# Recognizing a helical surface on a BON domain protein

A helical surface rich in alanine and isoleucine offers a binder few side chains to hydrogen-bond with, while the charged groups beside it are costly to strip of water. This is the problem posed by a site on a BON domain-containing protein from a Chloroflexota bacterium, approached here with a nanobody. All structures and changes in binding described are a computational model's predictions, not experimental observations.

Target sequence: MTISRLTNWFGGKYDDDRLLAIVRHAIDADPLIAEPATLTVTVKKGVITIDGVVHRAAEKDRIEGVVRNALRTIGIKFDRVVNDLRMVNQPQPR

Starting nanobody: QVQLVETGGGLVQPGGSLRLSCTASGFTNYWNIFTWYRQAPGKQRELVAVIFSEFEIVNYTDSVRGRFTISRDNTKNMVYLQMNSLKPEDTAVYYCNVLQGSSWGQGTQVTVSS

Modelled complex:
């Protein structure tokens, strides 16, 4: 009858849908992000995760900066940004 | 390329009102987050208000909260700043921009003086 997940229902102090919308629009609107549609953004309990492959190291940093600037300018509450972007690499393990 | 034109500034007495307008052109519809900034003489440009109307998000700097209202007409790419109960410290050049906009318009001068 009673389940332990009742406390999780009160843990929704983050607006994950709005966070996702802000971050997605910021990425899509930036003219120096080459392939924004290939990047995946997920938001769960205020944790914003950015996944995908970038072709330049500077683009990885720019995407995180764009996201953080959007969140700061709007002034919306979030937990943290996780930058899981990877560079296109050609190393061959031996 | 985005072009932003600010209008509606002028000279007004303390306690008065002005409505600023921002016309955005030369872009696609993906620009959905709009800002107003202001710059007083000898000061840095500061954020005044932000709107993301699709998600009903507005925010204001504390010094204008309750006196200024940002709004957007999504069908015309027009952004407004209704400024009420104006004070001499609101005297500045006001600029609109889109989020991550790298260029600025000419701005519109607001002067609050007796």
């Amino acid at each position: 009858m009673t389940i332990s997940r009742l406390t999780n229902w009160f843990g929704g102090k983050y607006d994950d849908d709005r966070l996702l919308a802000i971050v997605r629009h910021a990425i899509d609107a930036d003219p120096l992000i080459a392939e924004p549609a290939t990047l995946t953004v997920t938001v769960k309990k205020g944790v914003i995760t950015i996944d995908g492959v970038v072709h330049r190291a500077a683009e990885k940093d720019r995407i995180e900066g764009v996201v953080r600037n959007a969140l700061r300018t709007i002034g919306i509450k979030f937990d943290r940004v996780v930058n899981d972007l990877r560079m296109v690499n050609q190393p061959q393990p031996r | 390329q985005v072009q932003l034109v600010e209008t509606g500034g002028g000279l007004v007495q303390p306690g008065g009102s002005l409505r600023l307008s921002c016309t955005a052109s030369g872009f696609t519809n993906y620009w959905n987050i709009f800002t107003w900034y202001r710059q007083a003489p000898g000061k840095q440009r500061e954020l005044v208000a932000v709107i993301f109307s699709e998600f009903e998000i507005v925010n204001y700097t504390d010094s204008v909260r309750g006196r200024f209202t940002i709004s957007r007409d999504n069908t015309k790419n027009m952004v407004y700043l209704q400024m009420n109960s104006l004070k001499p410290e609101d005297t500045a050049v006001y600029y609109c921009n889109v989020l991550q906009g790298s260029s600025w318009g000419q701005g519109t001068q607001v002067t609050v003086s007796s």

Numbering is sequential along each chain, not by an antibody scheme. Mutated residues always belong to the nanobody, and their contact partners to the target. Each variant is built on, and compared with, the best design so far.

## The binding loops against the helices

The first variant is Asn32→Ser + Ile57→Leu + Leu99→Ile. Asn32 in CDR1 rests on target His25, Ile57 in CDR2 on Arg18, Ile22 and Ile74, and Leu99 in CDR3 on Ala70 and Thr73. It ranks about the same and is set aside. The pose shifts: Ser32 only grazes His25, Leu57 misses Ile74 and binder Trp31 leaves Ala29, while binder Gln100 gains hydrogen bonds to Asp30 and Asn69. Gains and losses may cancel.

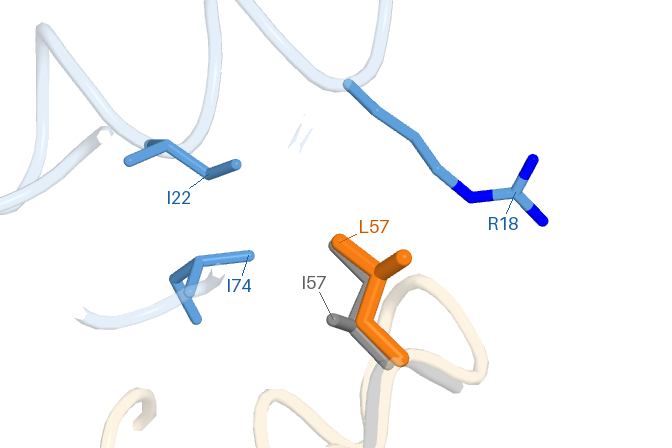
Ile57→Leu, with the old side chain gray, the new one orange, and target Arg18, Ile22 and Ile74 blue. The close-ups each come from a single predicted structure, whose polar contacts are dashed; some don't hold up in repeat predictions, and the text doesn't count them.

Trp31→Phe + Phe52→Ile + Glu54→Val alters a ring lying on Ala29, a ring covering Ala21, Ile22 and His25, and a glutamate with no steady partner. The variant ranks far worse, and the model cannot place it reliably. Losing the flat face of Phe52 is one plausible cause.

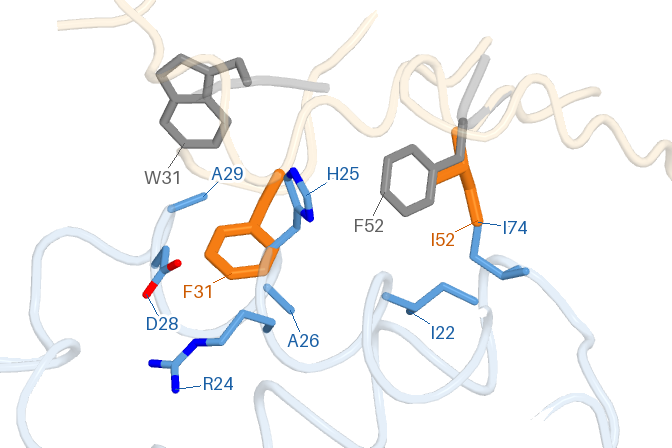
Phe52→Ile + Trp31→Phe, overlaid on the earlier pose, with target Ile22, His25 and Ala29.

In Tyr30→His + Phe55→Tyr + Glu56→Asp, the outgoing Tyr30 contacts Ala29, Phe55 lies on Ala21 and hydrogen-bonds through its backbone to Arg18, and Glu56 brushes Arg18. The set is expected to enhance affinity and is carried forward. His30 has no steady partner and the other two positions keep their contacts, so the contacts leave the gain unexplained.

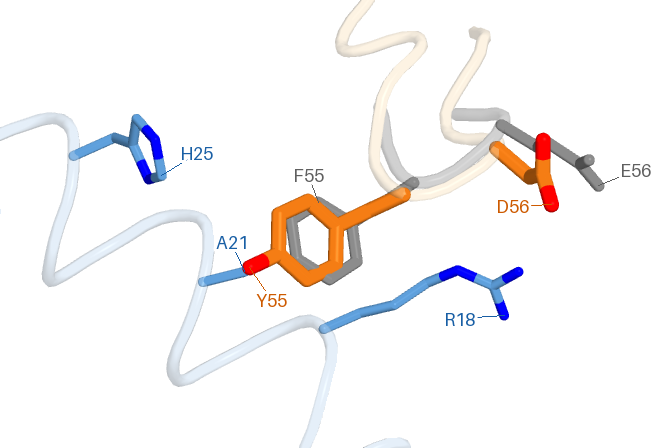
Phe55→Tyr + Glu56→Asp beside target Arg18, Ala21 and His25.

## CDR3 and the aliphatic contacts

Ser102→Tyr enlarges a CDR3 residue that makes no lasting contact. Predicted binding is essentially unchanged, and serine stays. The ring only skims target Arg62, probably burying too little surface to matter.

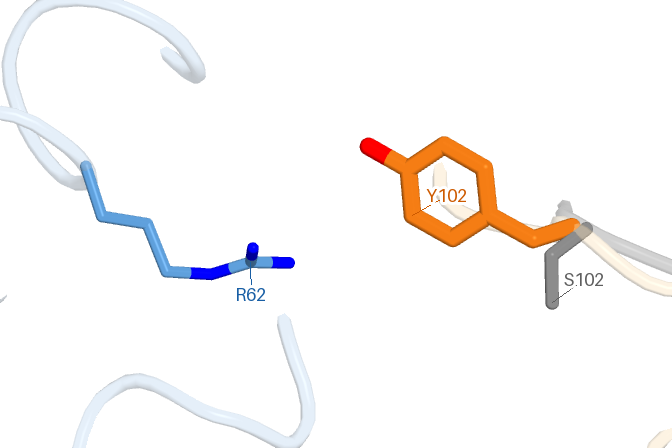
Ser102→Tyr near target Arg62.

Ile57→Leu, now alone, moves a methyl branch in the side chain that spans Arg18, Ile22 and Ile74. This variant is predicted to bind worse. Leucine keeps those partners and binder Asn59 adds packing against Ile74, so no lost contact explains the result; the β-branched shape may simply fit better.

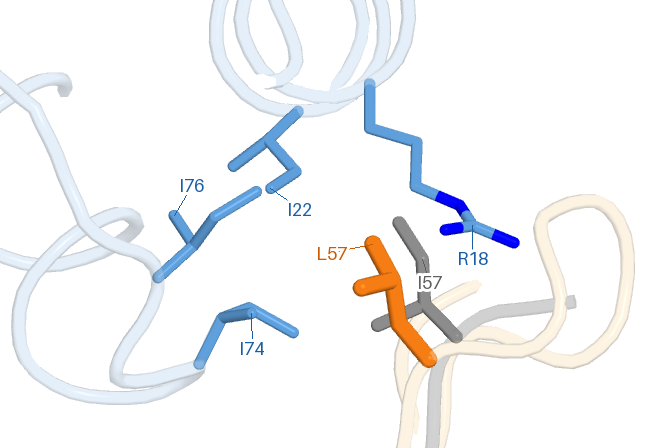
Ile57→Leu among target Arg18, Ile22, Ile74 and Ile76.

Phe52→Tyr + Leu99→Ala + Gln100→Arg changes the ring over Ala21, Ile22 and His25, the leucine on Ala70 and Thr73, and the glutamine on Val66. By the model, it is far less likely to bind, and no dependable pose emerges. A buried hydroxyl, a cavity or the added charge could each be responsible.

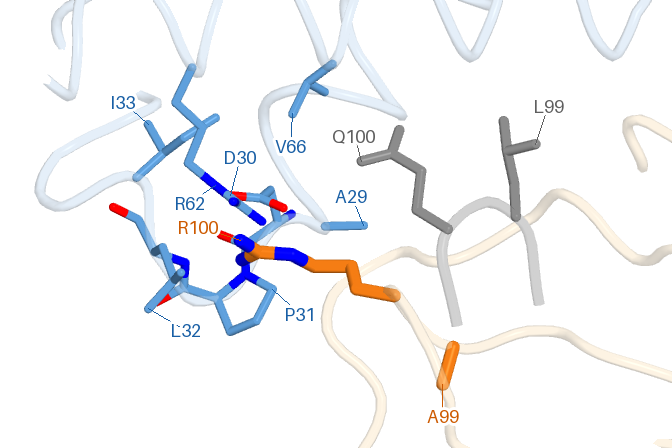
Gln100→Arg + Leu99→Ala, overlaid on the earlier pose, with target Asp30, Arg62 and Val66.

Leu99→Ile alone reshapes the contact with Ala70 and Thr73. It ranks better and becomes the best design so far. Ile99 keeps both partners, while neighboring Gln100 now lies against Asp30 and hydrogen-bonds to it and to Asn69. The branch close to the backbone may reposition the loop, a benefit that Leu57 perhaps masks in the first variant.

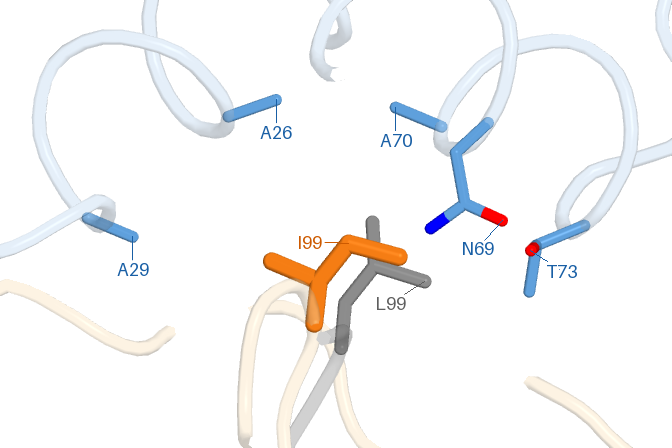
Leu99→Ile beside target Asn69, Ala70 and Thr73.

## The polar side chains

Asn32→Asp + Thr35→Val + Asn59→Ser replaces an amide now hydrogen-bonded to His25, a threonine just reaching Thr73, and an amide bonded to the backbone of Ile74. The combination is expected to reduce affinity sharply. No reliable pose results; serine may be too short for the backbone bond, and aspartate costly to desolvate.

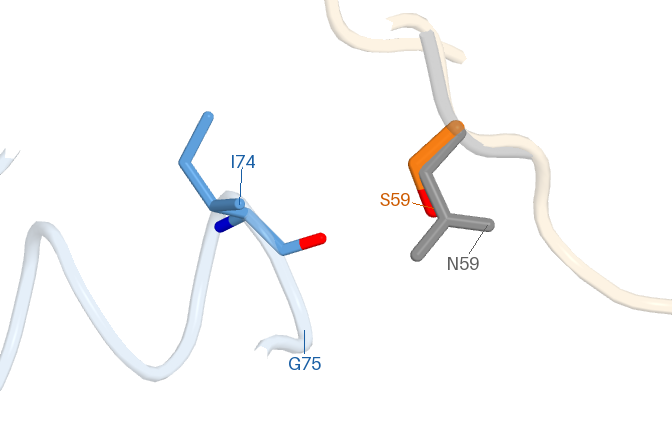
Asn59→Ser, overlaid on the earlier pose, with target Ile74 and Gly75.

Ile57→Asp + Asn59→Phe + Gln100→Met involves the packing on Arg18, Ile22 and Ile74, the bond to the Ile74 backbone, and the bonds to Asp30 and Asn69. It ranks far worse, with no settled placement. Putting a carboxylate against hydrocarbon while removing hydrogen-bonding amides is probably expensive.

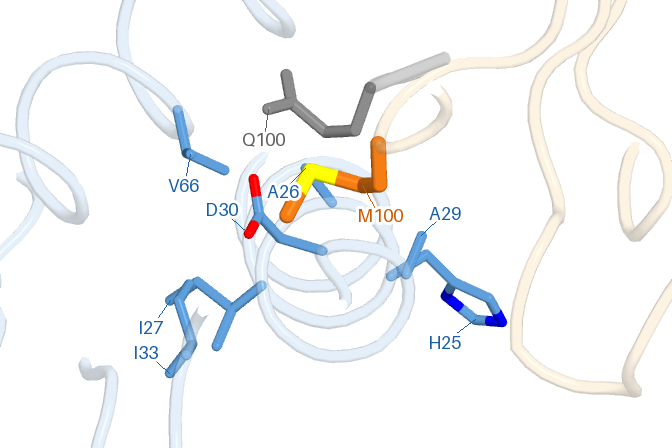
Gln100→Met, overlaid on the earlier pose, with target Ala29, Asp30 and Val66.

Asn32→Gln + Tyr55→Leu + Gln100→Val exchanges the partner of His25, the ring on Ala21, and the amide bridging Asp30 and Asn69. Predicted binding is much worse. Gln32 hardly reaches His25, Val100 meets Ala26, Ala29 and Asp30 without hydrogen bonds, and binder Phe52 slips off Ala21. Since Leu55 retains its position's contacts, the lost polar bonds are the likelier cause.

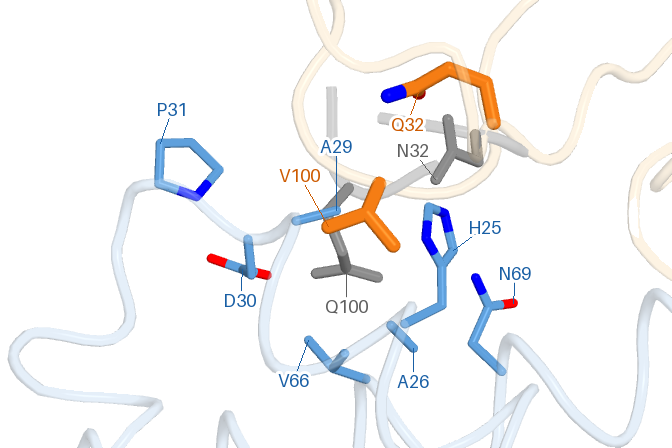
Gln100→Val + Asn32→Gln with target His25, Ala26, Asp30 and Asn69.

## The CDR2 face and its neighbors

Phe52→Ala + Tyr55→Arg + Ile99→Thr acts on both rings around Ala21 and on the isoleucine against Ala70 and Thr73. The model finds binding far less likely and gives no trustworthy pose. The combined loss of nonpolar surface is a reasonable explanation.

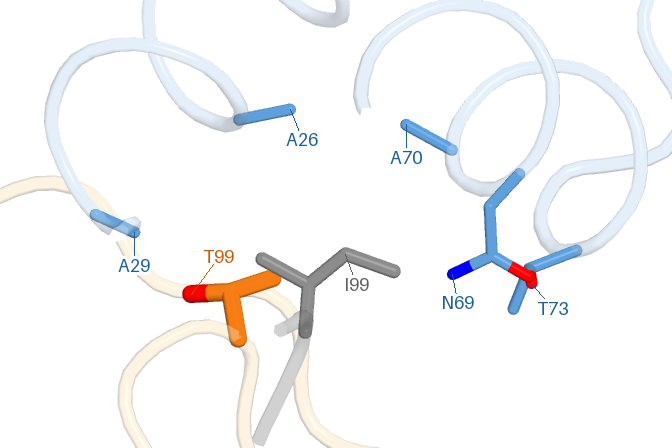
Ile99→Thr, overlaid on the earlier pose, with target Ala26, Ala70 and Thr73.

In Trp31→Leu + Ile33→Tyr + Asn59→Phe, the original Trp31 grazes Ala29, Ile33 lightly meets Ile22, His25 and Ile74, and Asn59 bonds to the Ile74 backbone. This variant ranks far worse and cannot be placed with confidence. Phenylalanine cannot supply that bond, and the new rings may crowd the interface.

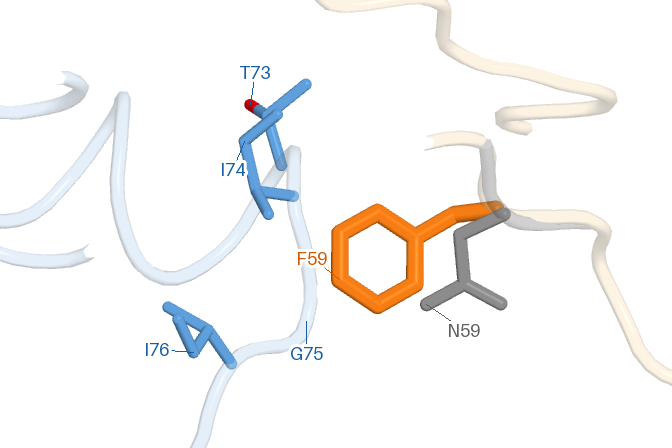
Asn59→Phe, overlaid on the earlier pose, with target Thr73, Ile74 and Gly75.

Val50→His + Tyr55→Thr + Asp56→Gln swaps the valine on Thr73 and Ile74, the ring on Ala21, and an aspartate at the edge of Arg18. A large reduction in affinity is expected. The pose is uncertain, but a bulkier, polar imidazole may not fit where valine sits.

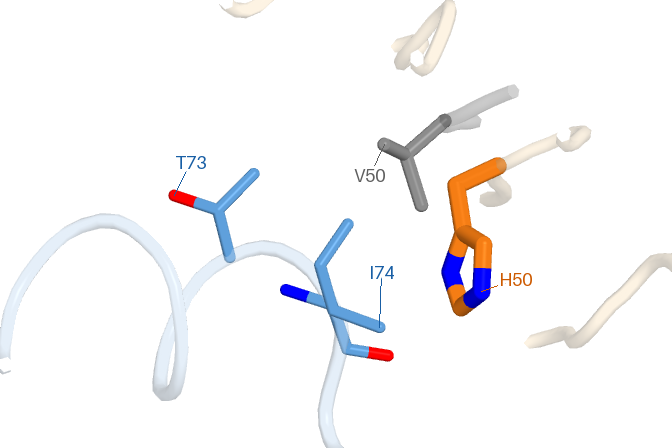
Val50→His beside target Thr73 and Ile74.

Phe52→Leu + Ile57→Phe + Asn59→Tyr alters both side chains packed against Ile22, along with the amide bonded to Ile74. It is predicted to bind far worse, without a clear pose. Positions 52 and 57 remain hydrophobic, which suggests that their shapes, the Asn59 bond, or both matter.

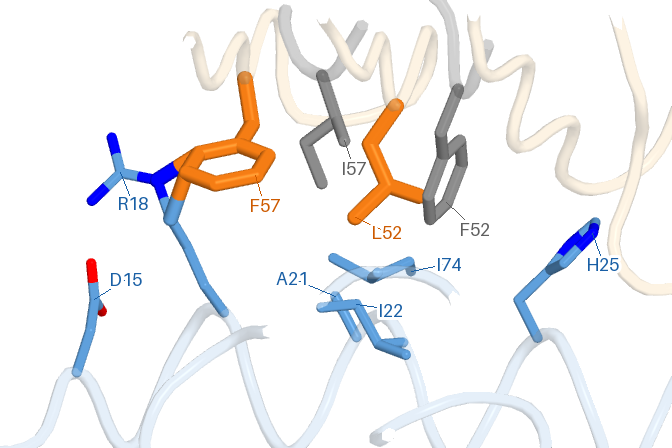
Phe52→Leu + Ile57→Phe with target Arg18, Ile22, His25 and Ile74.

## Where CDR1 and CDR3 meet the target

His30→Lys + Trp31→Phe + Ile99→Tyr changes two residues in light contact around Ala29, and the isoleucine on Ala70 and Thr73. The variant ranks far worse. The Lys30 backbone bonds to His25, Phe31 has no steady partner, and binder Ile33 settles on Ile74. Tyr99 keeps its packing and bonds to Asn69 and the Ala70 backbone, yet binder Leu47 and Val50 leave Thr73, and Gln100 stops packing against Asp30. The new hydrogen bonds apparently do not repay the disturbed packing.

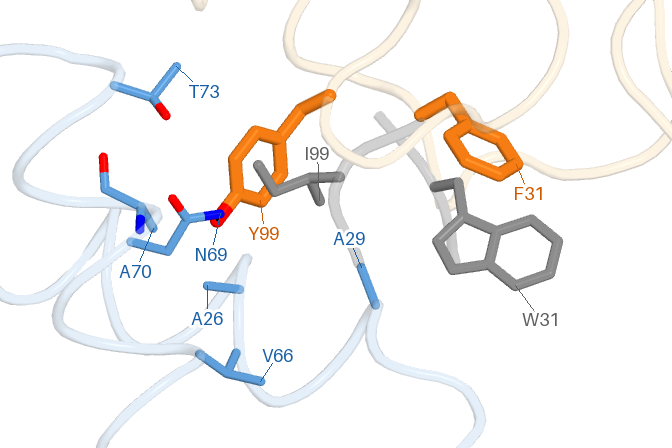
Ile99→Tyr + Trp31→Phe with target Ala29, Asn69, Ala70 and Thr73.

Trp31→Lys + Gln100→Gly + Ser102→Tyr replaces the indole grazing Ala29, the amide bonded to Asp30 and Asn69, and an unpartnered serine. It is predicted to bind better, and all three mutations are kept. The Lys31 backbone bonds to His25, and Ile99 extends onto His25 and Ala26, although binder Asn32 no longer rests on His25. Gly100 makes only faint contact, while Tyr102 lies on Asp30 and Pro31 and hydrogen-bonds to Asp30 and Arg62. Because this tyrosine is neutral in an earlier background, glycine may give it room to approach, though no variant isolates that effect.

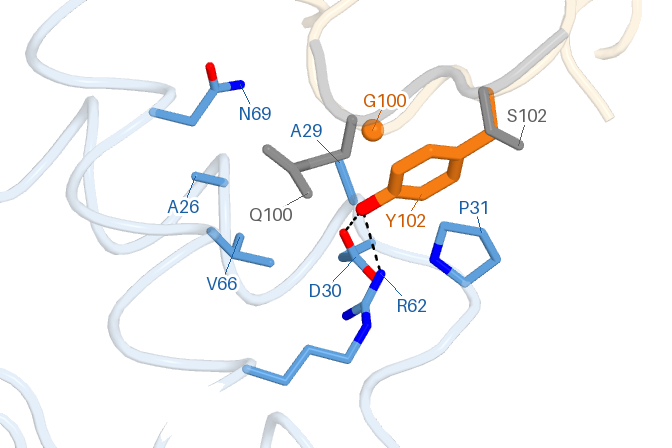
Gln100→Gly + Ser102→Tyr with target Asp30, Pro31 and Arg62.

## Around target Ile22 and Ile74

Ile33→Phe + Ile57→Phe + Gly100→Asn enlarges residues that lie, respectively, on His25 and Ile74, on Arg18, Ile22 and Ile74, and near Asp30. By the model, binding is much less likely. No convincing pose appears, perhaps because the added bulk holds the surfaces apart.

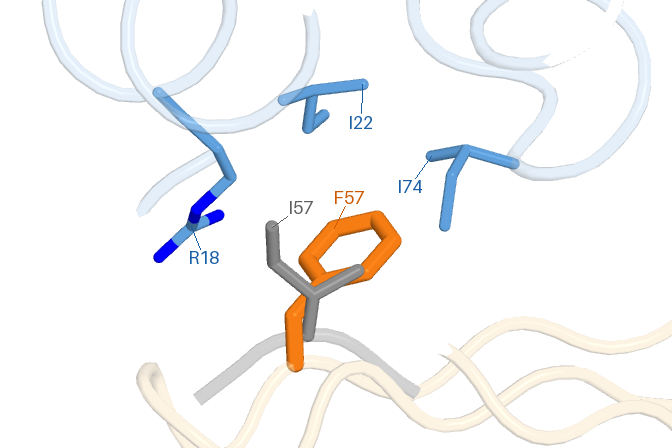
Ile57→Phe among target Arg18, Ile22 and Ile74.

Asp56→Asn + Ile57→Val + Gly100→Leu neutralizes the residue brushing Arg18, shortens the one spanning Arg18, Ile22 and Ile74, and adds a side chain near Asp30. It ranks far worse and lacks a reliable pose. Valine may leave a gap, or leucine may displace binder Tyr102.

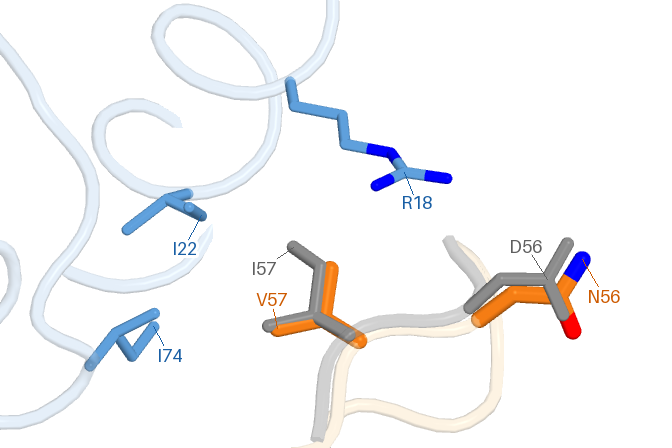
Ile57→Val + Asp56→Asn beside target Arg18, Ile22 and Ile74.

## The interface as a whole

The best design overall carries Tyr30→His + Trp31→Lys + Phe55→Tyr + Glu56→Asp + Leu99→Ile + Gln100→Gly + Ser102→Tyr. It ranks far better than the starting nanobody, and its interface is predicted with confidence.

Final nanobody: QVQLVETGGGLVQPGGSLRLSCTASGFTNHKNIFTWYRQAPGKQRELVAVIFSEYDIVNYTDSVRGRFTISRDNTKNMVYLQMNSLKPEDTAVYYCNVIGGYSWGQGTQVTVSS

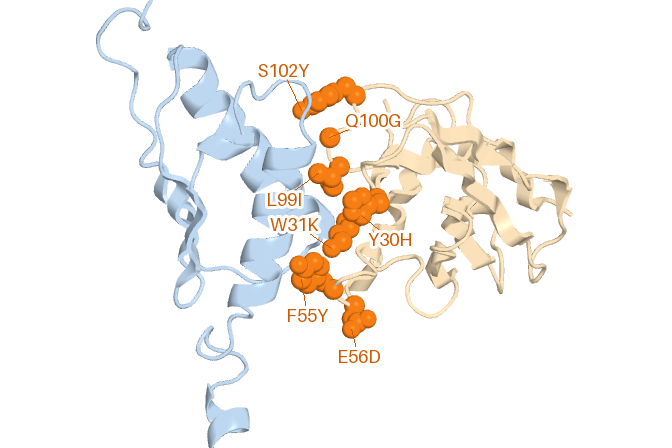
The final complex, with the target pale blue, the nanobody pale orange, and side chains that differ from the start as orange spheres.

The predictions favor a closely fitted nonpolar center. Binder Phe52 covers target Ala21, Ile22 and His25, while aliphatic Ile33, Leu47 and Val50 gather around target Thr73 and Ile74. At binder positions 57 and 99, single mutations favor isoleucine over leucine; the other preferences are less certain because they rest on combined mutations.

Around this center, the model favors an amide at position 59 for the target's Ile74 backbone, backbone hydrogen bonds from Lys31 and Tyr55 to His25 and Arg18, and Tyr102, accompanied by Gly100, reaching Asp30 and Arg62. It disfavors combinations that replace Phe52 or Asn59, bring charged or polar groups into the center, or put aromatic rings at positions 33, 57 or 99.